# A minibinder against the helical face of TrpR (YerC/YecD)

The surface covered by this 94-residue minibinder was a mostly helical patch of TrpR (YerC/YecD) from Candidatus Gottesmanbacteria. Small threonine and alanine side chains lay there among a tyrosine, histidines and positively charged residues. All structures and binding effects described here were computed predictions, not experimental measurements.

Target sequence: MKKISTSDELYTAILSLKNETETKQFFRDLLTLAEIKEFSNRWQVVKMLYLGMSYTNIARKLRVSTATVTRVAHWLHKGMGGYKAVGDRTLKKHTS

Starting binder sequence: SEEEEGLSGEEKKEKKKRRKKTKKPHIKILKELKKEAKGSKKLRKYIRDLIELLEEEESTDDDLKVMREVILSVIEEVKELKKRLAKGGKGKKQ

Folding the sequences together gives this model.
């Protein structure tokens, strides 16, 4: 019998979301407004790193701490590959 | 930063002066790590970006705490790079 961690159950729940409306509702139920803002800012840092912006300009433009930029840059550089997988799928997709 | 918003001008000067003193060792370590990372263009660029952030922006105490954690990770990354290079070149000579 395979043991499934509580975090794996959370990931399964997230994968079951059907559309943007359900996603907004689920994350609003799950997270505080402050957590949503923080995680949204982290994703914006990823997007700006894909655009090639300097760390300094990212911090200034998003008005986030250098700690936030440093953490996100580090996880994109040498994390679990999650930012890179999603970033490559969603941020590199426009071609002429 | 949040901590600095409630401070007088003199308190801000003193805190900034202490932070400059605190971050000099961080910059020195990163510069040495960059030299040791000659086998990886990607790692050297990443280290350079970290140095530039420290040099170009004021850092809060929390920013420096995060930077210390990142530096520890970069130290391990450089150690792993050096092992791979030694194994591929120097370790095979044995």
């Amino acid at each position: 019998m395979k043991k499934i961690s509580t975090s794996d159950e959370l990931y399964t729940a997230i994968l079951s979301l059907k559309n943007e409306t359900e996603t907004k509702q689920f994350f609003r139920d799950l997270l505080t407004l402050a957590e949503i803002k923080e995680f949204s800012n982290r994703w914006q840092v990823v997007k700006m790193l894909y655009l090639g912006m300097s760390y300094t300009n990212i911090a200034r433009k998003l008005r986030v701490s250098t700690a936030t930029v440093t953490r996100v840059a580090h996880w994109l550089h040498k994390g679990m590959g999650g930012y890179k997988a999603v970033g490559d799928r969603t941020l590199k997709k426009h071609t002429s | 930063s949040e901590e600095e918003e409630g401070l007088s001008g003199e308190e801000k000067k003193e805190k900034k002066k202490r932070r400059k003193k605190t971050k000099k060792p961080h910059i020195k370590i990163l510069k040495e790590l960059k030299k040791e990372a000659k086998g990886s263009k990607k790692l050297r660029k990443y280290i350079r970006d970290l140095i530039e952030l420290l040099e170009e922006e004021e850092s809060t105490d929390d920013d420096l705490k995060v930077m210390r954690e990142v530096i520890l990770s970069v130290i391990e990354e450089v150690k792993e790079l050096k092992k791979r290079l030694a194994k591929g070149g120097k370790g095979k000579k044995q």

The binder met the target through helix 2, helix 3 and the loop between them. Each variant was made by applying one or more swaps to the current lead, the best design up to that point, and was compared with it. Residues belong to the binder unless marked as the target's.

## 1. Y46L+E77L

Next to the starting design, the Y46L+E77L variant was predicted to bind far worse. Y46 on helix 2 had rested against target A73, H74 and H77, hydrogen-bonding to H74, while E77 on helix 3 had bonded to target H77 and touched target K78. The variant could not be placed reliably. Leucine can form neither bond, but the blame could not be divided between the swaps.

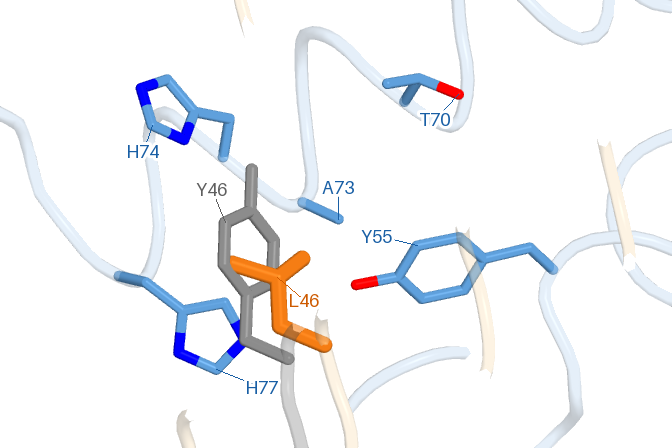
Y46L with target Y55, T70, A73, H74 and H77, showing the old side chain in gray, the new in orange and target residues in blue. The close-ups each come from a single predicted structure, whose polar contacts are dashed; only those that persist from model to model count as bonds in the text.

## 2. L53Y

Predicted binding under L53Y was severely impaired. L53 on helix 2 had nestled against target Y55 and T66, and with tyrosine there no dependable binding arrangement emerged. The larger, rigid ring may not have fitted the space that leucine filled.

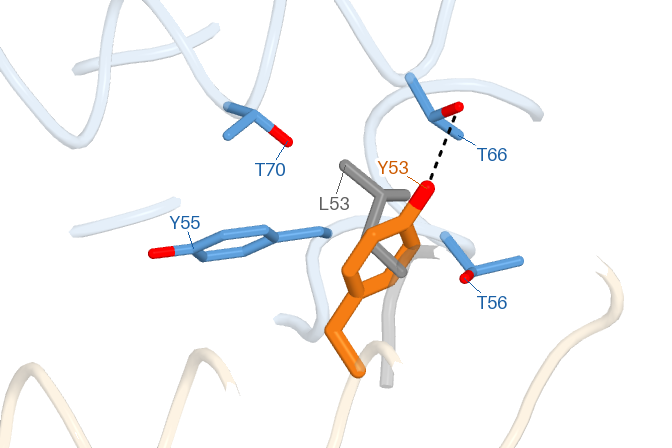
L53Y beside target Y55, T56, T66 and T70.

## 3. L53Y+E57Q+V66D

Given L53Y+E57Q+V66D, the binder was expected to bind far worse, and its position became uncertain. Glutamine removed the charge behind the salt bridge from loop residue E57 to target R60. Aspartate put a charge where V66 on helix 3 had met target A67, T70 and R71. Since L53Y alone had been very damaging, the cost of the other swaps was unknown.

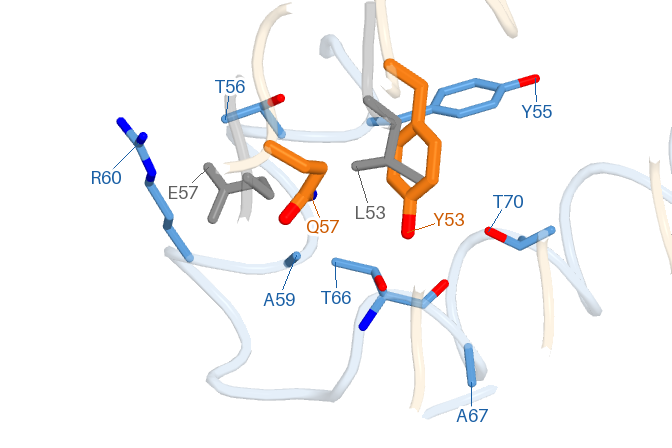
L53Y+E57Q overlaid on the earlier pose, near target Y55, T56, R60 and T66.

## 4. L43R+M67L

L43R+M67L seemed to diminish modelled affinity sharply, leaving no trustworthy complex. L43 on helix 2 had only grazed target H77, and M67 on helix 3 target T70. Such light contacts did not explain the loss, though these hydrophobic residues may have supported the binder's own fold.

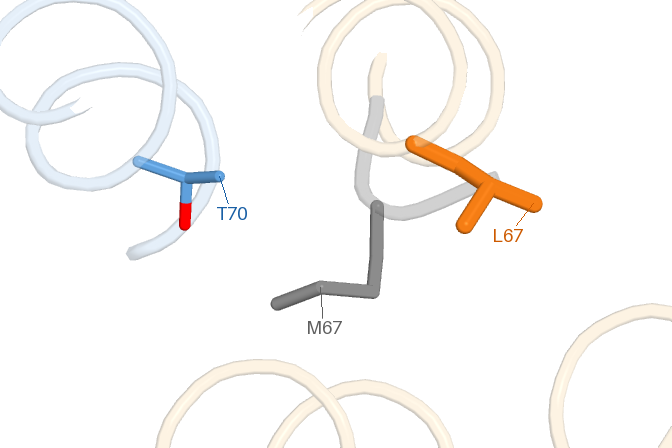
M67L next to target T70.

## 5. L53N

Compared with the current lead, still the starting design, the L53N variant bound worse in the prediction. Asparagine kept contact with target Y55 but not target T66. E57 also lost its salt bridge to target R60, and V70 parted from target T70. Together with L53Y, this suggested a site suited to a medium-sized nonpolar side chain.

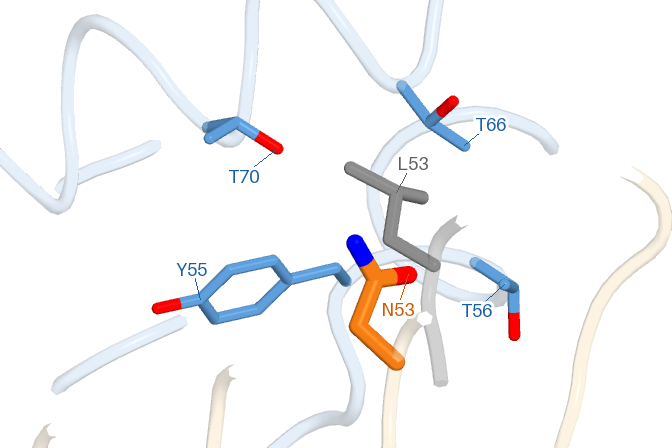
L53N among target Y55, T56, T66 and T70.

## 6. Y46S

Computed binding under Y46S was greatly impaired, and the binder found no convincing position on the target. Serine retains a hydroxyl but is much too short to cover target A73, H74 and H77 as tyrosine had. This single swap pointed to the large ring as an important part of the interface.

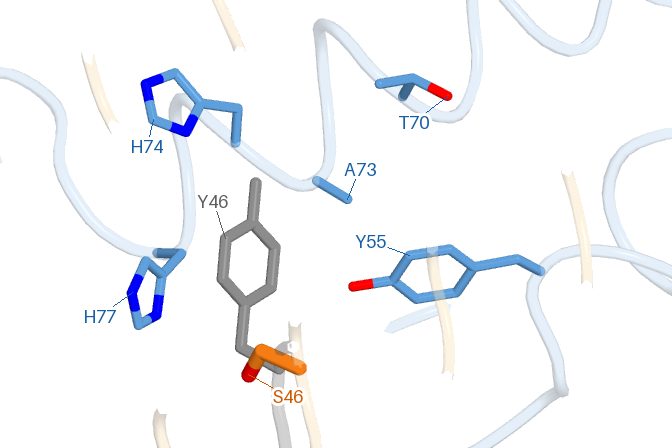
Y46S overlaid on the earlier pose, with target A73, H74 and H77.

## 7. D49N

With D49N, the binder was predicted to bind better, and this variant became the current lead. Position 49 on helix 2 leaned against target Y55 both before and after, so the contacts offered no explanation. Possibly a neutral amide was easier than a carboxylate to shield from water beside the aromatic ring.

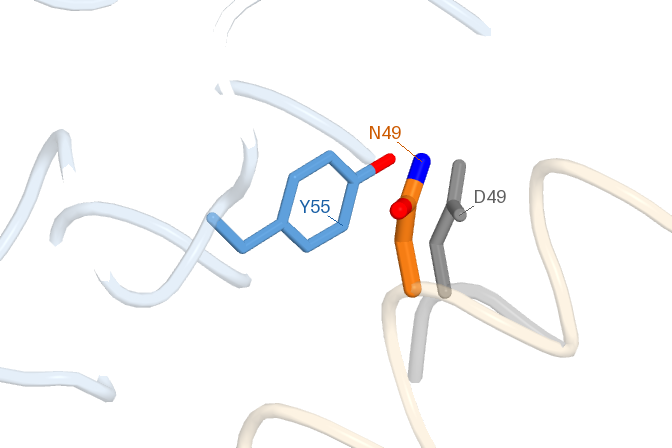
D49N beside target Y55.

## 8. N49L+D63Q

N49L+D63Q appeared to cut predicted affinity drastically, with no reliable placement of the binder. N49 had touched target Y55, while D63 on helix 3 had hydrogen-bonded to target T66 and the backbone of target A67. The longer glutamine may have disrupted those bonds, or the branched leucine may have fitted poorly. Neither swap was tested alone.

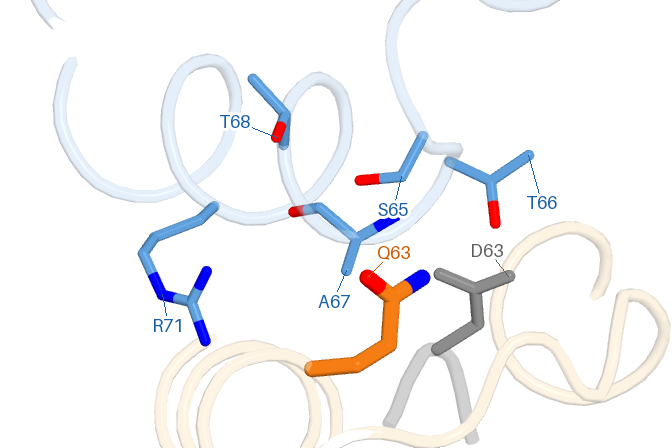
D63Q overlaid on the earlier pose, near target S65, T66, A67 and R71.

## 9. L43E+D63I+E77T

Against the current lead, the L43E+D63I+E77T variant was computed to bind far worse, and its contacts could not be established. Isoleucine cannot reproduce the hydrogen bonds from D63 to target T66 and A67, and threonine has less reach than E77 had toward target H77 and K78. L43E added a charge at a position that had merely brushed target H77. Any of these could have contributed.

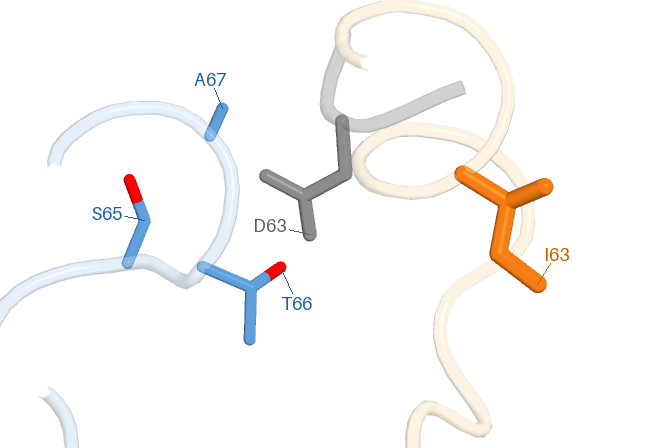
D63I with target S65, T66 and A67.

## 10. E56L+E80D

Modelled binding under E56L+E80D was impaired. Leucine on helix 2 replaced the hydrogen bond from E56 to target T56 with simple contact, and D80 on helix 3 skimmed target K78, where E80 had no steady partner in this lead.

Elsewhere, N49 gained a bond to the backbone of target Y55 and L53 reached target T56 and V69, but E57 lost its hold on target T56 and R60. The polar interactions lost may have outweighed the gains.

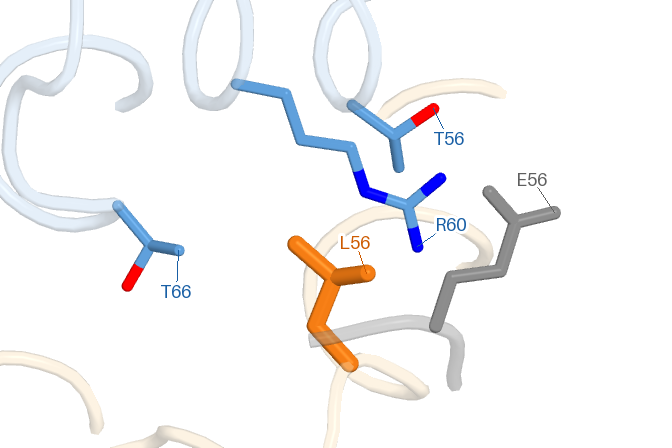
E56L near target T56, R60 and T66.

## 11. E57N+D62E+K83A

Once given E57N+D62E+K83A, the binder was expected to bind better, and all three swaps were carried forward. N57 gave up the salt bridge to target R60 but hydrogen-bonded to target T56 and stayed against target T66. On helix 3, D62 had hardly reached target A67, whereas E62 formed a salt bridge with target R71, plausibly thanks to its extra length. Position 83 had no lasting contact either way. No single swap could be credited.

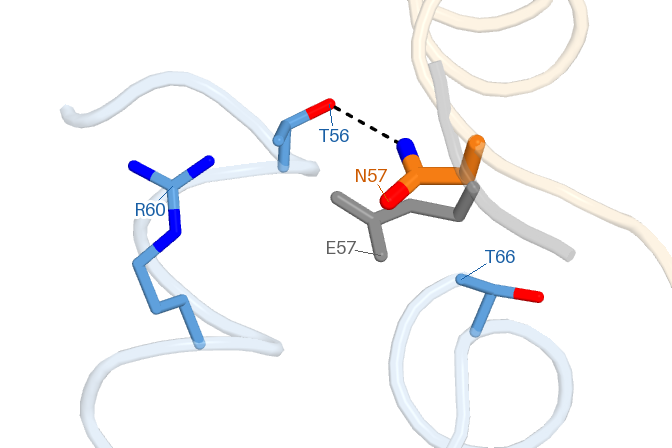
E57N with target T56, R60 and T66.

## 12. E62N

E62N seemed to leave predicted affinity about intact, and the current lead kept E62. Asparagine lost the salt bridge to target R71 and only brushed target A67. The bridge therefore appeared to add little, as is common for charge pairs exposed to water.

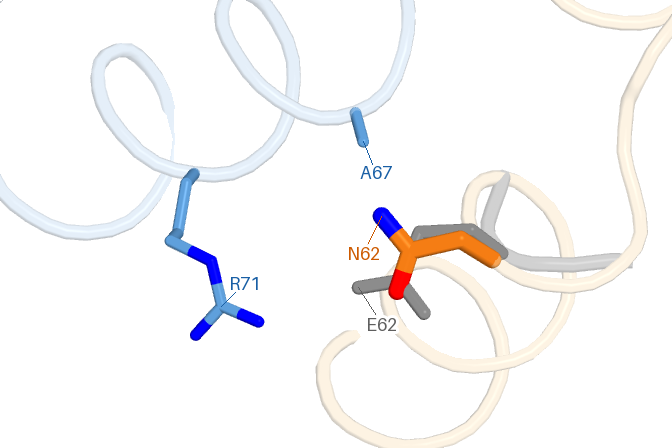
E62N beside target A67 and R71.

## 13. S59P+D63S+I75K

Next to the current lead, the S59P+D63S+I75K variant was predicted to bind better, and it took over as lead. S63 rested on target A67 without the hydrogen bonds that D63 had made to target T66 and A67. V66 and V70 also lost some contact, and positions 59 and 75 had no steady target partner before or after.

The contacts did not account for the gain. Proline might have stiffened the loop ahead of helix 3, but its effect was not isolated.

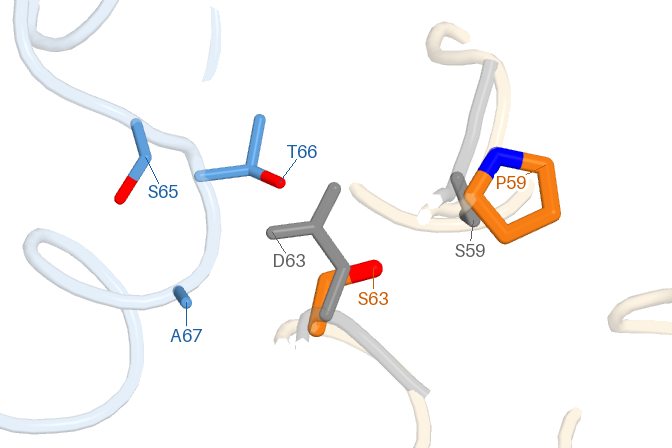
D63S+S59P near target S65, T66 and A67.

## 14. L50Q+E77Q

Under L50Q+E77Q, computed binding was impaired. L50 on helix 2 had lightly touched target Y55 and T70, and glutamine pressed against the first and hydrogen-bonded to the second. Q77 kept the bond to target H77, but Y46 lost its bond to target H74. Burying a polar group at 50 or removing a negative charge near target K78 could each have been costly.

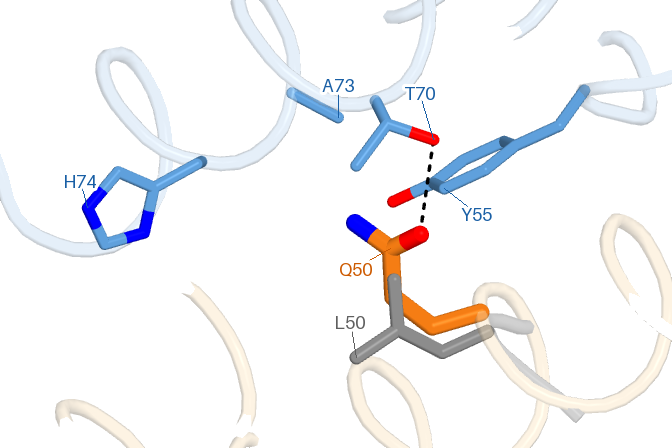
L50Q with target Y55, T70, A73 and H74.

## 15. K42T+Y46F+L53H

With K42T+Y46F+L53H, the binder was expected to bind worse. K42 on helix 2 had lain along target H77, which threonine scarcely reached. F46 covered target A73, H74 and H77 without tyrosine's hydrogen bond. H53 kept leucine's partners and added bonds to target T56 and the backbone of target T66. Those additions apparently did not offset the costs, which may have included a polar ring at 53 or the shorter residue at 42.

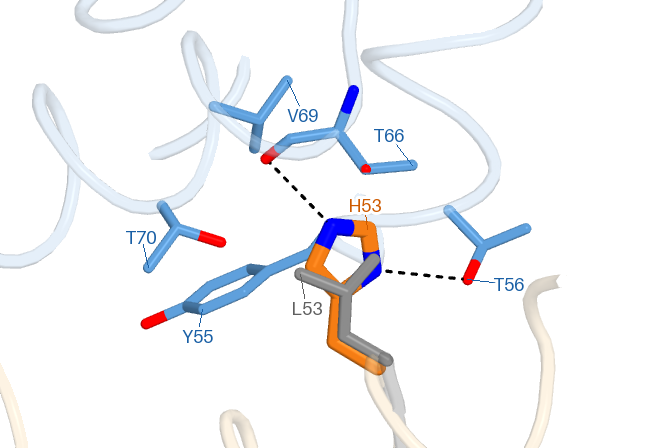
L53H among target Y55, T56, T66, V69 and T70.

## 16. Y46F+V70T

Y46F+V70T appeared to leave modelled affinity essentially unchanged and was not adopted. F46 lost the hydrogen bond to target H74 but lay against target Y55, A73, H74 and H77. The new threonine on helix 3 kept valine's contact with target H74 and also met target T70. The hydroxyl at 46 thus looked dispensable, although the swaps could have offset each other.

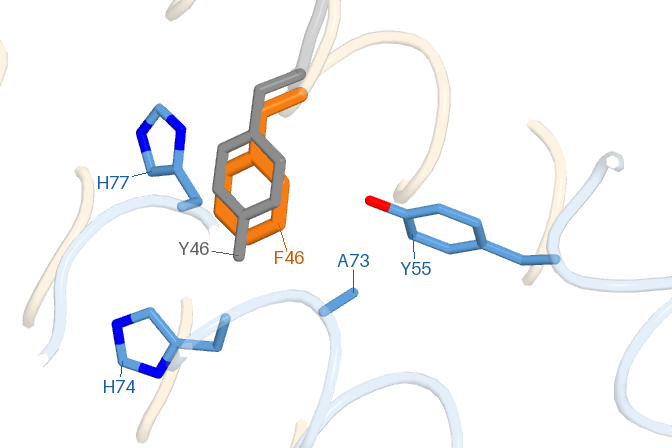
Y46F with target Y55, A73, H74 and H77.

## 17. N57A+E62M+E80F

Relative to the current lead, the N57A+E62M+E80F variant bound far worse in the prediction. Alanine lost the hydrogen bond to target T56, methionine the salt bridge to target R71, and phenylalanine the bridge that E80 made to target K78 in this lead. Because E62N had been tolerated, positions 57 and 80 were the likelier causes, though the losses may have been cumulative.

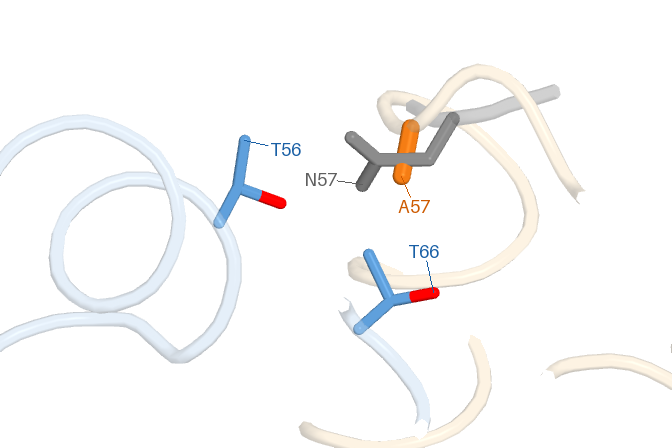
N57A beside target T56 and T66.

## 18. N57E+S63D+K93E

Predicted binding under N57E+S63D+K93E was heavily impaired. E57 traded the hydrogen bond to target T56 for its original salt bridge with target R60. D63 regained contact with target T66 and its bond to the backbone of target A67, while position 93 stayed without a steady partner. The restored contacts did not explain the drop. Every swap added negative charge, which may have been unfavorable, particularly around the loop.

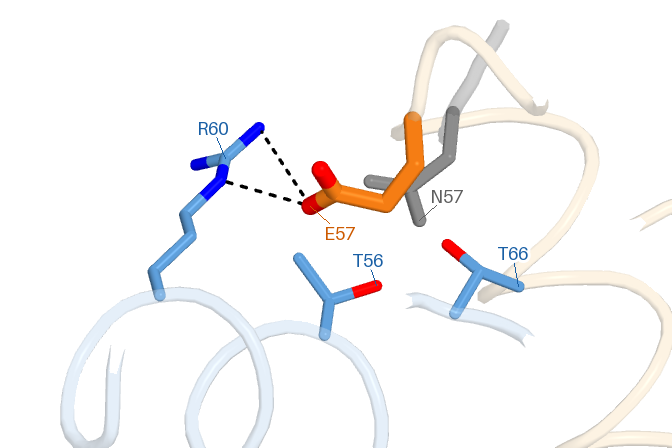
N57E near target T56, R60 and T66.

## 19. Y46F+S63L

Given Y46F+S63L, the binder was predicted to bind better, and both swaps were kept. F46 exchanged the hydrogen bond to target H74 for ring contact and still covered target A73 and H77. L63 lay against target T66, whereas serine had touched target A67. In addition, K42 bonded to the backbone of target H77, V66 met target A67, and S73 settled against target H74. Leucine may have suited the methyl group of target T66, but neither swap was isolated.

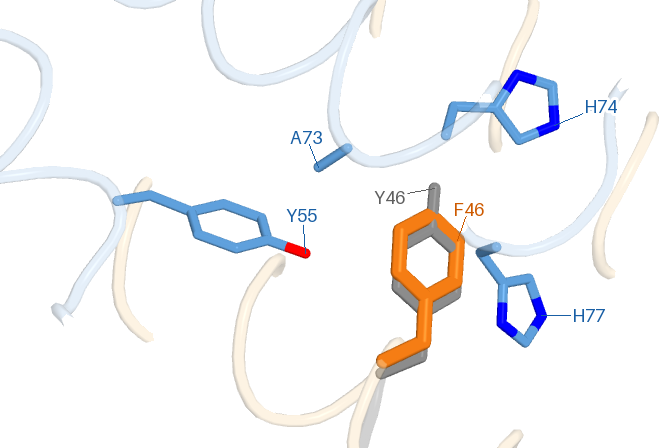
Y46F beside target Y55, A73, H74 and H77.

## The resulting design

Variant 19 was the best overall, with a confidently modelled interface and far better predicted binding than the start. It differed from the starting binder by Y46F+D49N+E57N+S59P+D62E+D63L+I75K+K83A.

Final binder sequence: SEEEEGLSGEEKKEKKKRRKKTKKPHIKILKELKKEAKGSKKLRKFIRNLIELLEENEPTDELLKVMREVILSVKEEVKELKARLAKGGKGKKQ

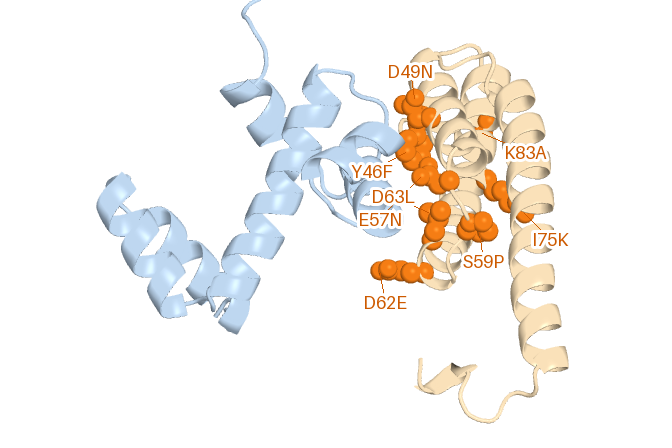
The final complex, with the target in pale blue, the binder in pale orange and side chains that differ from the start as orange spheres.

## What this target wanted from a binder

On helix 2, the predictions favored an aromatic ring at 46 over target A73, H74 and H77, leucine at 53 against target Y55 and T66, and asparagine rather than aspartate at 49 beside target Y55. Single swaps supported each of these choices.

The other preferences rested on combined swaps and modelled contacts. E56 and N57 supplied hydrogen bonds to target T56. Nonpolar L63, V66 and V70 followed the target helix from T66 to H74, and K42, S73, E77 and E80 provided polar or charged partners for target H74, H77 and K78. The salt bridge from E62 to target R71 appeared optional.

The predictions argued against a small residue at 46 and against bulky or polar residues at 53. Variants that put a charge at 43, replaced E77, or restored acids at both 57 and 63 also fared poorly, always alongside other swaps. Extra hydrogen bonds or salt bridges were not in themselves a sign of better predicted binding.